The target is a bacterial ArsR family transcriptional regulator.

Target sequence: METSRAVQALSALAQESRLEVFRLLVRCGEEGLPAGKIAEQVGVPPATLSFHLKELSRAGLISHRRAGRSLIYRVDFEGMRGLLCYLMEDCCQGKPELCQPDFNEADCCKSPTSRRKKHSPQKR

Starting binder sequence: GGSVLDLLEKFLRLMIKYSEKPEPMKIDPKEFSRVKKELRKNNPGGPLSPREELEFIFWILFNADGRKYIPEEKHEEVMEEIDEIIDEFLQ

The predicted pose of the binder on its target:
Amino acid sequence: METSRAVQALSALAQESRLEVFRLLVRCGEEGLPAGKIAEQVGVPPATLSFHLKELSRAGLISHRRAGRSLIYRVDFEGMRGLLCYLMEDCCQGKPELCQPDFNEADCCKSPTSRRKKHSPQKR
Amino acid sequence: GGSVLDLLEKFLRLMIKYSEKPEPMKIDPKEFSRVKKELRKNNPGGPLSPREELEFIFWILFNADGRKYIPEEKHEEVMEEIDEIIDEFLQ
């Protein structure tokens, strides 16, 4: 990740509402949240949230996917990982877990996933 | 948890908490790069400890732009809170 990209991401996070939105989406992991739920939980008007989501997306920190008629926002894990690795260049070589975020936080959106086995091999 | 992202969040929240300017902080990439190089140059000849790496992230953010937003009389308070944040992270 280049310095200008890392600083753009840091600047996008250096605002209270955007930091709250980003932190919420980190807790939600891969499932993400629709904008209405984000606005409800952060407590900002929908128009204000729309602006924050655009700023975070432009900075490469979040993305969205379509789910029916809804847009589901989630953390862009490659963007986040790139920022963390940029900040922790030397330390990452000694402690790789510090540069790989652990998403086993107390989740806001899902059950613990550590006990689930996913056996869906489409082998060829 | 215990990730660098959690630490970065706490640093940013702390700087926002003590900021006296109404606009969001904008970090100047030229200053960020310059401060990063200067702080690395002053390291006396070895790899940084885990604590020094974490302090480095804070000091780059603070010296690149945070200092413009935080009144000088609050800098010691900010530094004390940073030490506490890093202590908790490294436990």

All structures and binding outcomes here are computed predictions, and none comes from an experiment.

## Variant 1

What happens when the binder takes the swaps V4I and M25L? Predicted binding is about the same, so the starting design remains the running best. In the binder's first helix, I4 keeps V4's contact with target M88 and trades target L98 for L84. In the following loop, L25 rests against target A14 as M25 does. Both sites seem to tolerate a similar hydrophobic side chain.

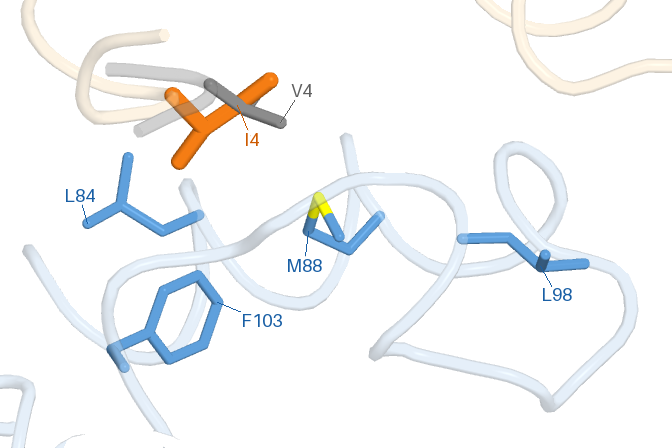
V4I beside target L84, M88, L98 and F103, with the old side chain gray, the new one orange and target residues blue. The close-ups each come from a single predicted structure, whose polar contacts are dashed; some don't hold up in repeat predictions, and the text doesn't count them.

## Variant 2

How does the binder fare with S3A and P24D? It is a poorer predicted binder, and its position on the target is uncertain. Of the original loop residues, S3 has no lasting target contact, while P24 lies against target Q15. Losing proline's rigid ring may loosen that loop, though either swap could be responsible.

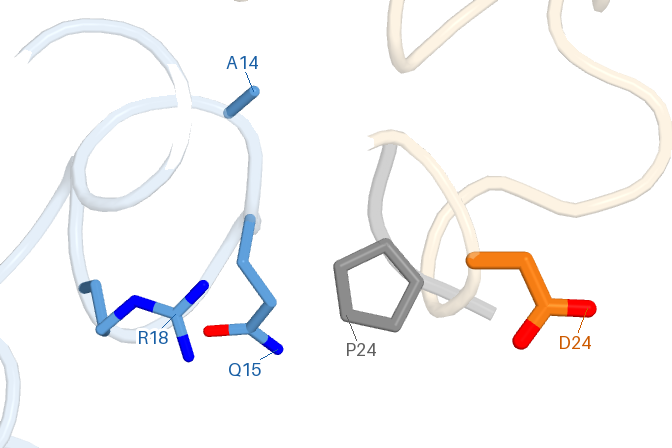
P24D laid onto the earlier pose, near target A14, Q15 and R18.

## Variant 3

What do S3R and L8A do? They give a far poorer predicted binder with no reliable placement. Binder L8 normally reaches from the first helix to target L10 and L87. Alanine probably leaves a gap between these leucines, although the new charge at binder position 3 may also matter.

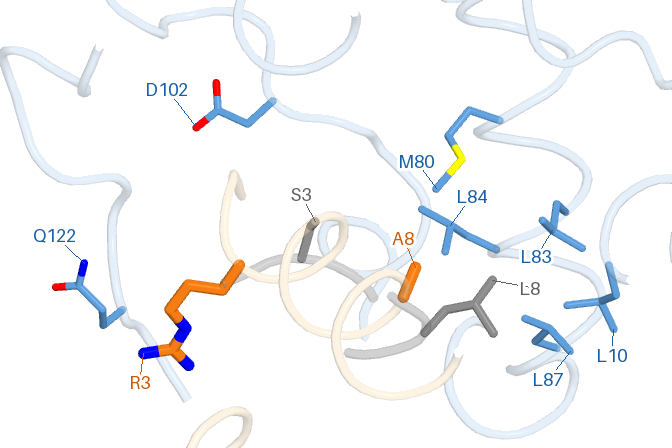
L8A and S3R with target L10, M80, L83, L84, L87, D102 and Q122.

## Variant 4

What if V4I comes with K36F? The variant is a poorer predicted binder and has no clear pose. K36, in the binder's second helix, forms a salt bridge with target E89 that phenylalanine cannot make. Since V4I is tolerated in variant 1, the lost charge is the likelier cause.

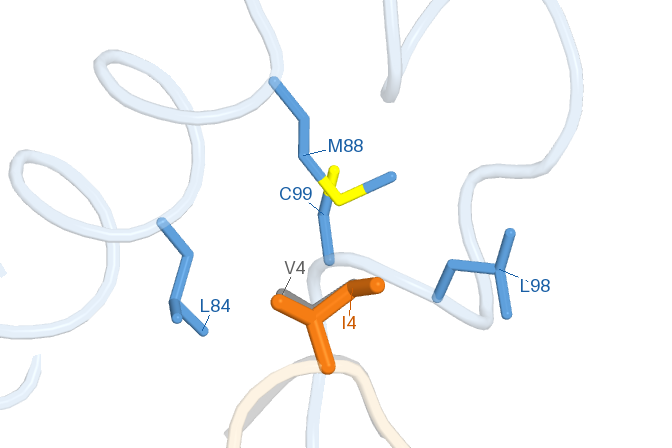
V4I near target L84, M88, L98 and C99.

## Variant 5

And if V4I comes with K37E? Predicted binding hardly changes, and neither swap is kept. Binder I4 again touches target L84 and M88. Position 37 in the second helix has no steady contact with either charge, which may explain why the reversal is tolerated.

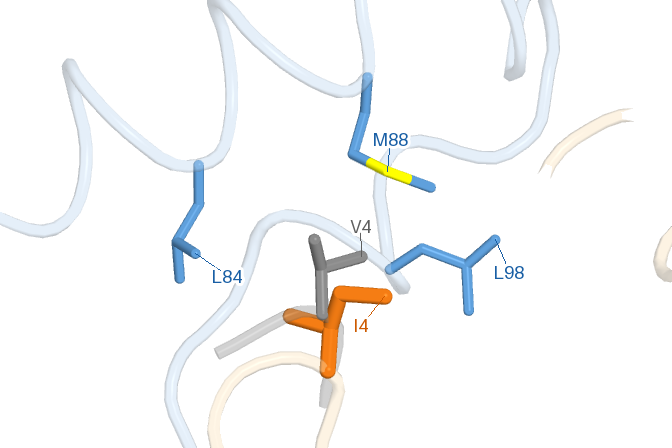
V4I with target L84, M88 and L98.

## Variant 6

What follows from I27L and K36R? This is a better predicted binder and becomes the running best. In the binder's loop, L27 gives up target V7 but keeps the contact with L10 and the backbone hydrogen bond to S11. Binder R36 retains the salt bridge to target E89, and also lies against target Y86 and hydrogen-bonds to its backbone. Arginine's broad, donor-rich tip plausibly helps, but the two swaps are not tested separately.

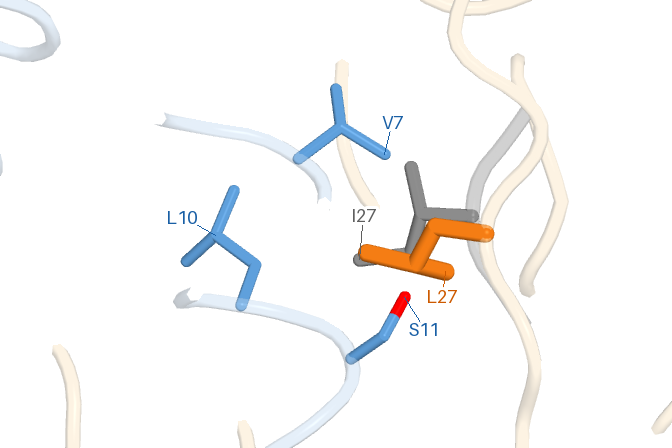
I27L beside target V7, L10 and S11.

## Variant 7

How do D6E and R36K compare with the running best? The result is a poorer predicted binder, and the pose shifts. In the first helix, E6 loses the salt bridge that D6 makes to target R23. Binder K36 only grazes target Y86 and no longer pairs with E89. Both swaps preserve charge, so side-chain length and shape appear to matter too.

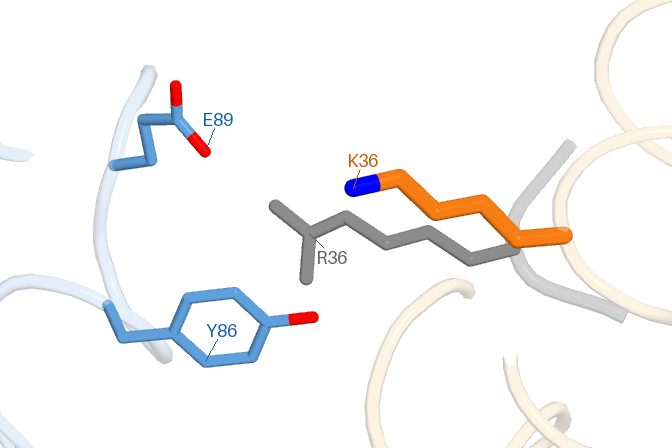
R36K with target Y86 and E89.

## Variant 8

What is the effect of M25Y and R40W? The design is a far poorer predicted binder and cannot be placed with confidence. Tryptophan removes the charge that lets R40, in the binder's second helix, pair with target E89. Tyrosine may also be too bulky where binder M25 meets target A14.

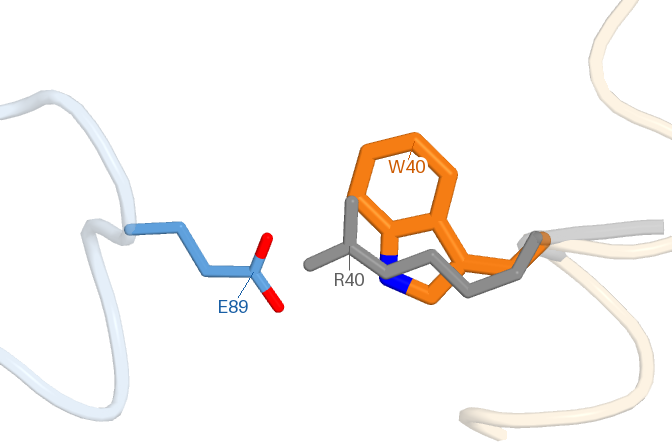
R40W laid onto the earlier pose, beside target E89.

## Variant 9

Where do L8R and E9D lead? They produce a far poorer predicted binder without a dependable pose. Arginine brings a charge to the site between target L10 and L87, where burial is probably costly. Binder E9 lies along target L19 and forms a salt bridge with R23, contacts that the shorter aspartate may struggle to reach.

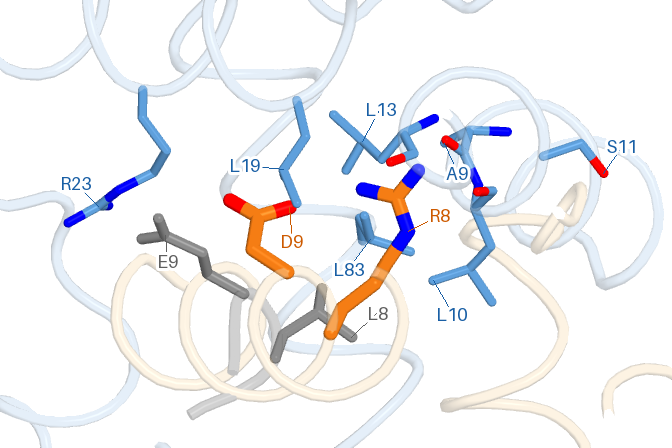
L8R and E9D laid onto the earlier pose, near target L10, L13, L19, R23 and L83.

## Variant 10

What about P29V with I57Y? This pair makes a poorer predicted binder. At the start of the second helix, V29 keeps target V7 and adds S4. In the third helix, Y57 touches target L87, whereas I57 touches target M88. The ring may fit less well, or the helix may miss its proline, but the contacts do not settle it.

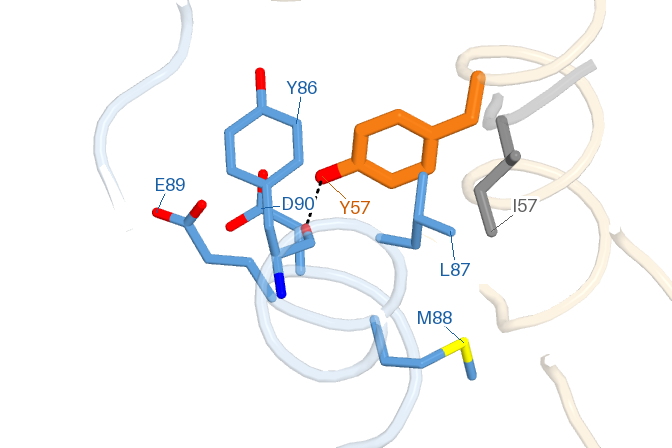
I57Y alongside target Y86, L87, M88, E89 and D90.

## Variant 11

How does the design respond to S3H and P24W? It becomes a poorer predicted binder. Binder H3 only brushes target Q100 and D102, while W24 loses proline's contact with target Q15 and finds no replacement. Extra bulk at these loop positions seems to buy no useful packing.

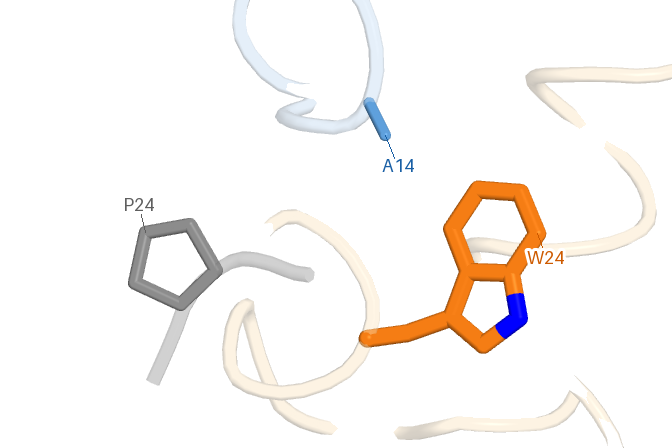
P24W near target A14, with the old binder laid onto the new pose.

## Variant 12

What comes of M25E and L27P? A far poorer predicted binder results, with its placement unresolved. Binder L27 contacts target L10 and makes a backbone hydrogen bond to S11. Proline lacks an amide hydrogen and restricts the backbone, so it could disrupt both. Glutamate also puts a charge where binder M25 covers the nonpolar target A14.

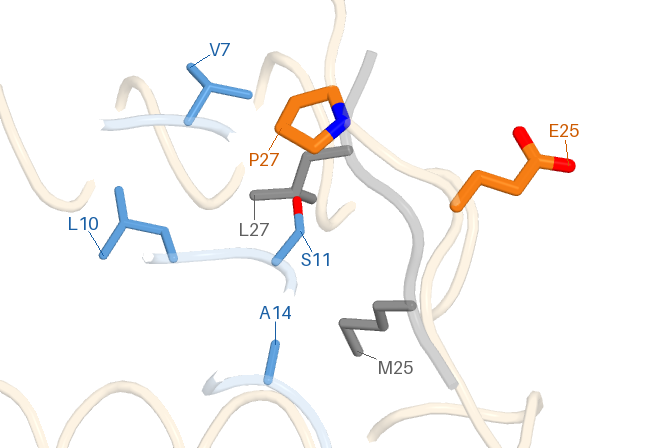
L27P and M25E with target V7, L10, S11 and A14.

## Variant 13

What happens with S33A and R40K? The variant is a comparable predicted binder, and the running best stands. Binder position 33 skims target T3 either way, and K40 preserves the salt bridge to target E89. Either positive side chain seems to serve at position 40.

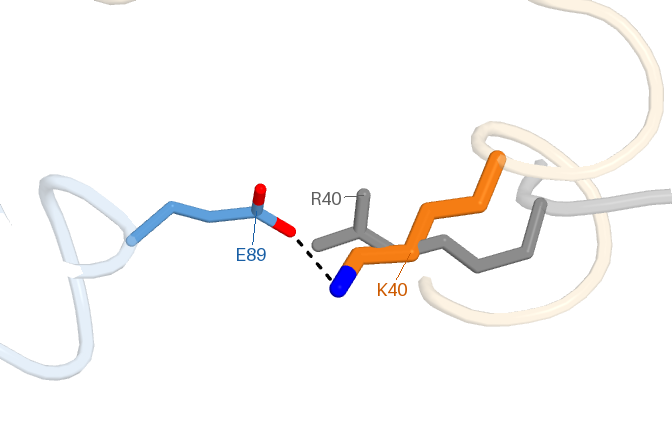
R40K beside target E89.

## Variant 14

How do L48K and F89H fare? They yield a far better predicted binder, which becomes the running best. Binder loop position 48 has no steady target contact before or after, and H89 in the fourth helix loses F89's contact with target L98.

Elsewhere, binder R36, P47 and L61 gain packing against target E89, D90 and L87, respectively, while binder P24 and F32 lose target Q15 and Y86. The effect may be indirect, since the swapped residues' own contacts do not explain it.

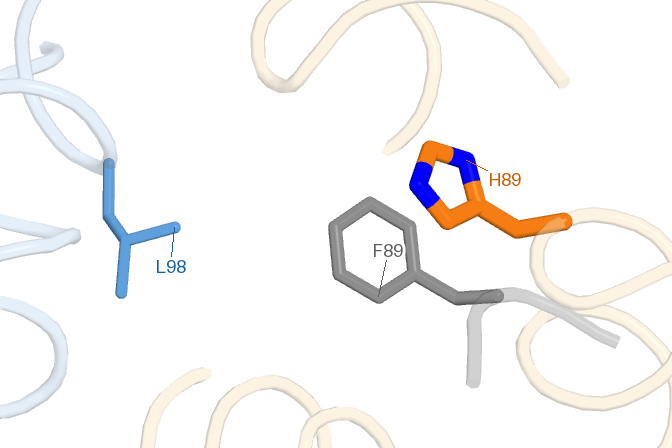
F89H with target L98.

## Variant 15

What do L8Y and G45S bring? The outcome is a far poorer predicted binder with no trustworthy pose. Binder G45 is a loop residue without a steady target contact, whereas L8 sits against target L10 and L87. Alanine, arginine and now tyrosine at position 8 all accompany large losses. Each comes with another swap, but the pattern suggests a site suited to leucine's size and nonpolar character.

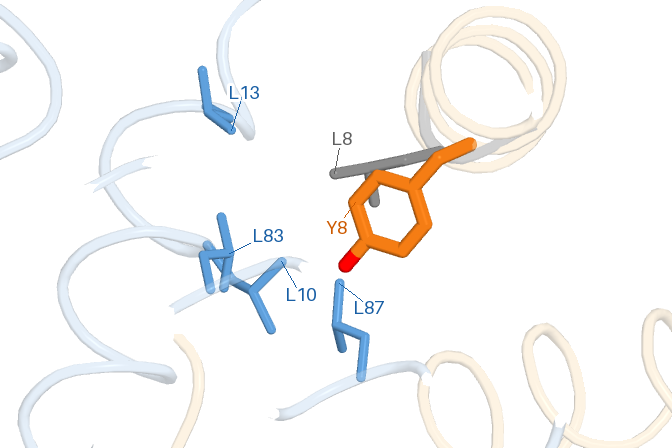
L8Y among target L10, L13, L83 and L87.

## Variant 16

What if the swaps are P29Y and P47S? The variant is a far poorer predicted binder. Binder Y29 adds target T3 to the existing contacts with S4 and V7, but S47 loses the loop's contact with target D90. Binder R36 and L61 also lose packing against target E89 and L87, suggesting a wider disturbance.

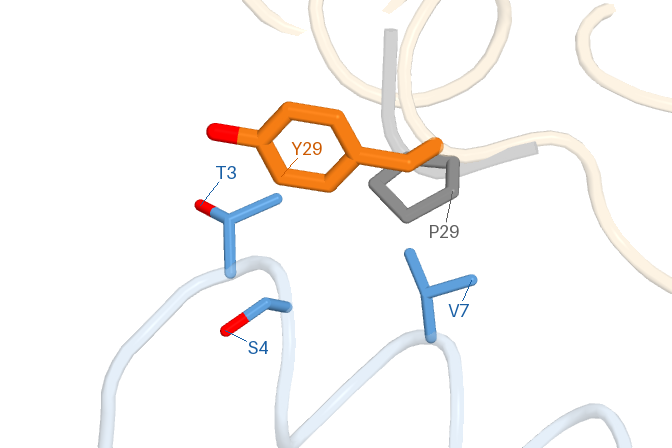
P29Y beside target T3, S4 and V7.

## Variant 17

How does P29L do alongside G46T? Together they make a far poorer predicted binder. Binder L29 reaches target A6, V7, L10 and Y86, while binder F32 loses target V7. Loop position 46 still has no steady contact. Leucine may displace its neighbor, or threonine may strain a turn that suits glycine.

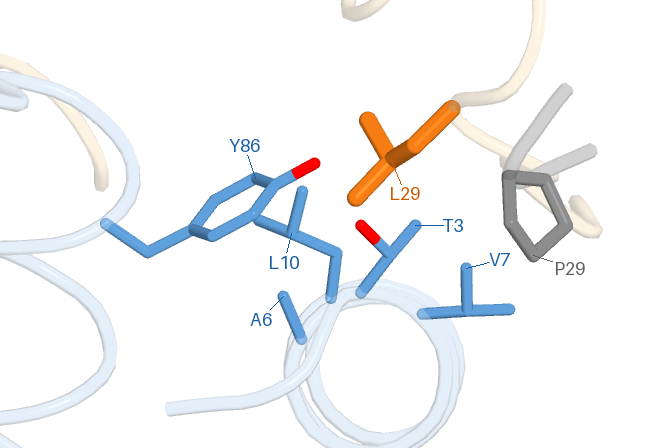
P29L with target T3, A6, V7, L10 and Y86, the old binder laid onto the new pose.

## Variant 18

What results from F32S and E53V? This is a far poorer predicted binder. In the second helix, F32 covers target V7 and L10, whereas S32 offers only a hydrogen bond to target Y86. In the third helix, V53 keeps target C91 and adds L98. The new contacts apparently cannot make up for the lost aromatic packing, though the swaps are not separated.

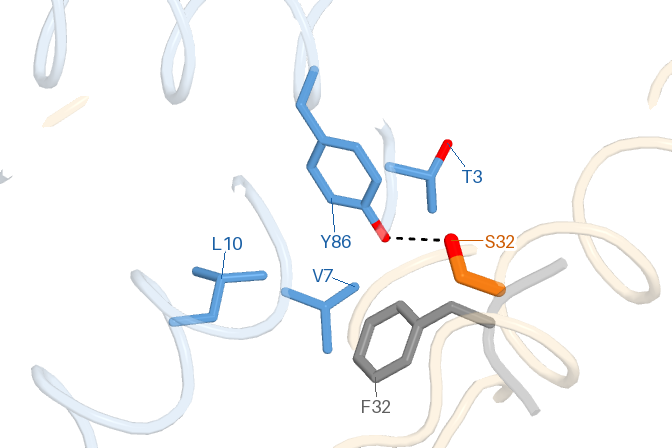
F32S near target T3, V7, L10 and Y86.

## Variant 19

Where do R13K and L27M leave the design? Predicted binding is about level, and neither swap is kept. In the first helix, K13 loses the salt bridge to target E20 and only grazes L19, so that bridge seems dispensable. Binder M27 preserves the contact with target L10 and the backbone hydrogen bond to S11.

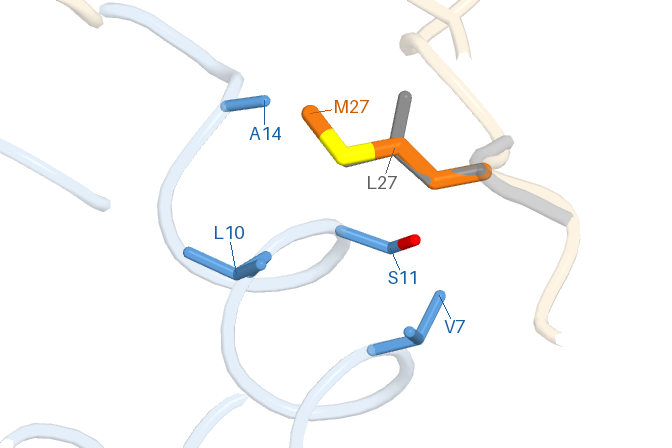
L27M with target V7, L10, S11 and A14.

## The final design and the target's preferences

The overall best is variant 14, which carries I27L, K36R, L48K and F89H. It is a far better predicted binder than the start, with a confidently modelled interface.

Final binder sequence: GGSVLDLLEKFLRLMIKYSEKPEPMKLDPKEFSRVRKELRKNNPGGPKSPREELEFIFWILFNADGRKYIPEEKHEEVMEEIDEIIDEHLQ

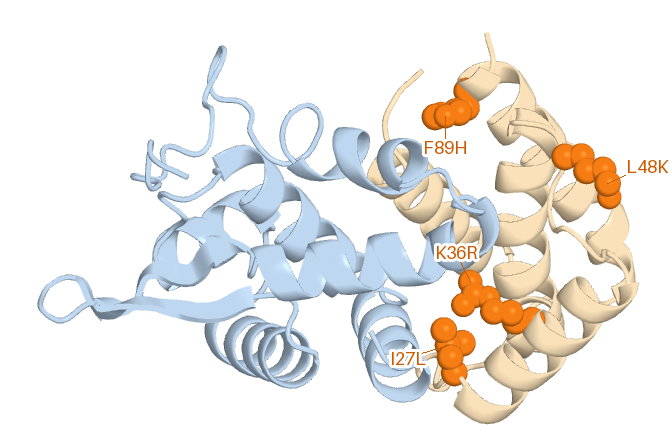
The whole final complex, with the target pale blue, the binder pale orange and side chains that differ from the start as orange spheres.

The predictions favor a hydrophobic center, with binder L8 and L61 against target L10 and L87, binder F32 over target V7 and L10, and binder I57 against target L87 and M88. Binder V4, L5, L12 and I16 extend this surface along the first helix. Position 27 suits a hydrophobic residue that preserves the backbone hydrogen bond to target S11.

Around that center, they favor complementary charges: binder D6 and E9 at target R23, and arginine at binder position 36 with arginine or lysine at 40 facing target E89. Binder K48 and H89 are favored as a pair, for reasons that remain unclear.

Because the swaps come in pairs, lessons about single positions are inferences. With that limit, the predictions argue against replacing binder L8 or P29, shrinking F32, putting proline at 27, or placing aromatic rings at 36, 40 or 57.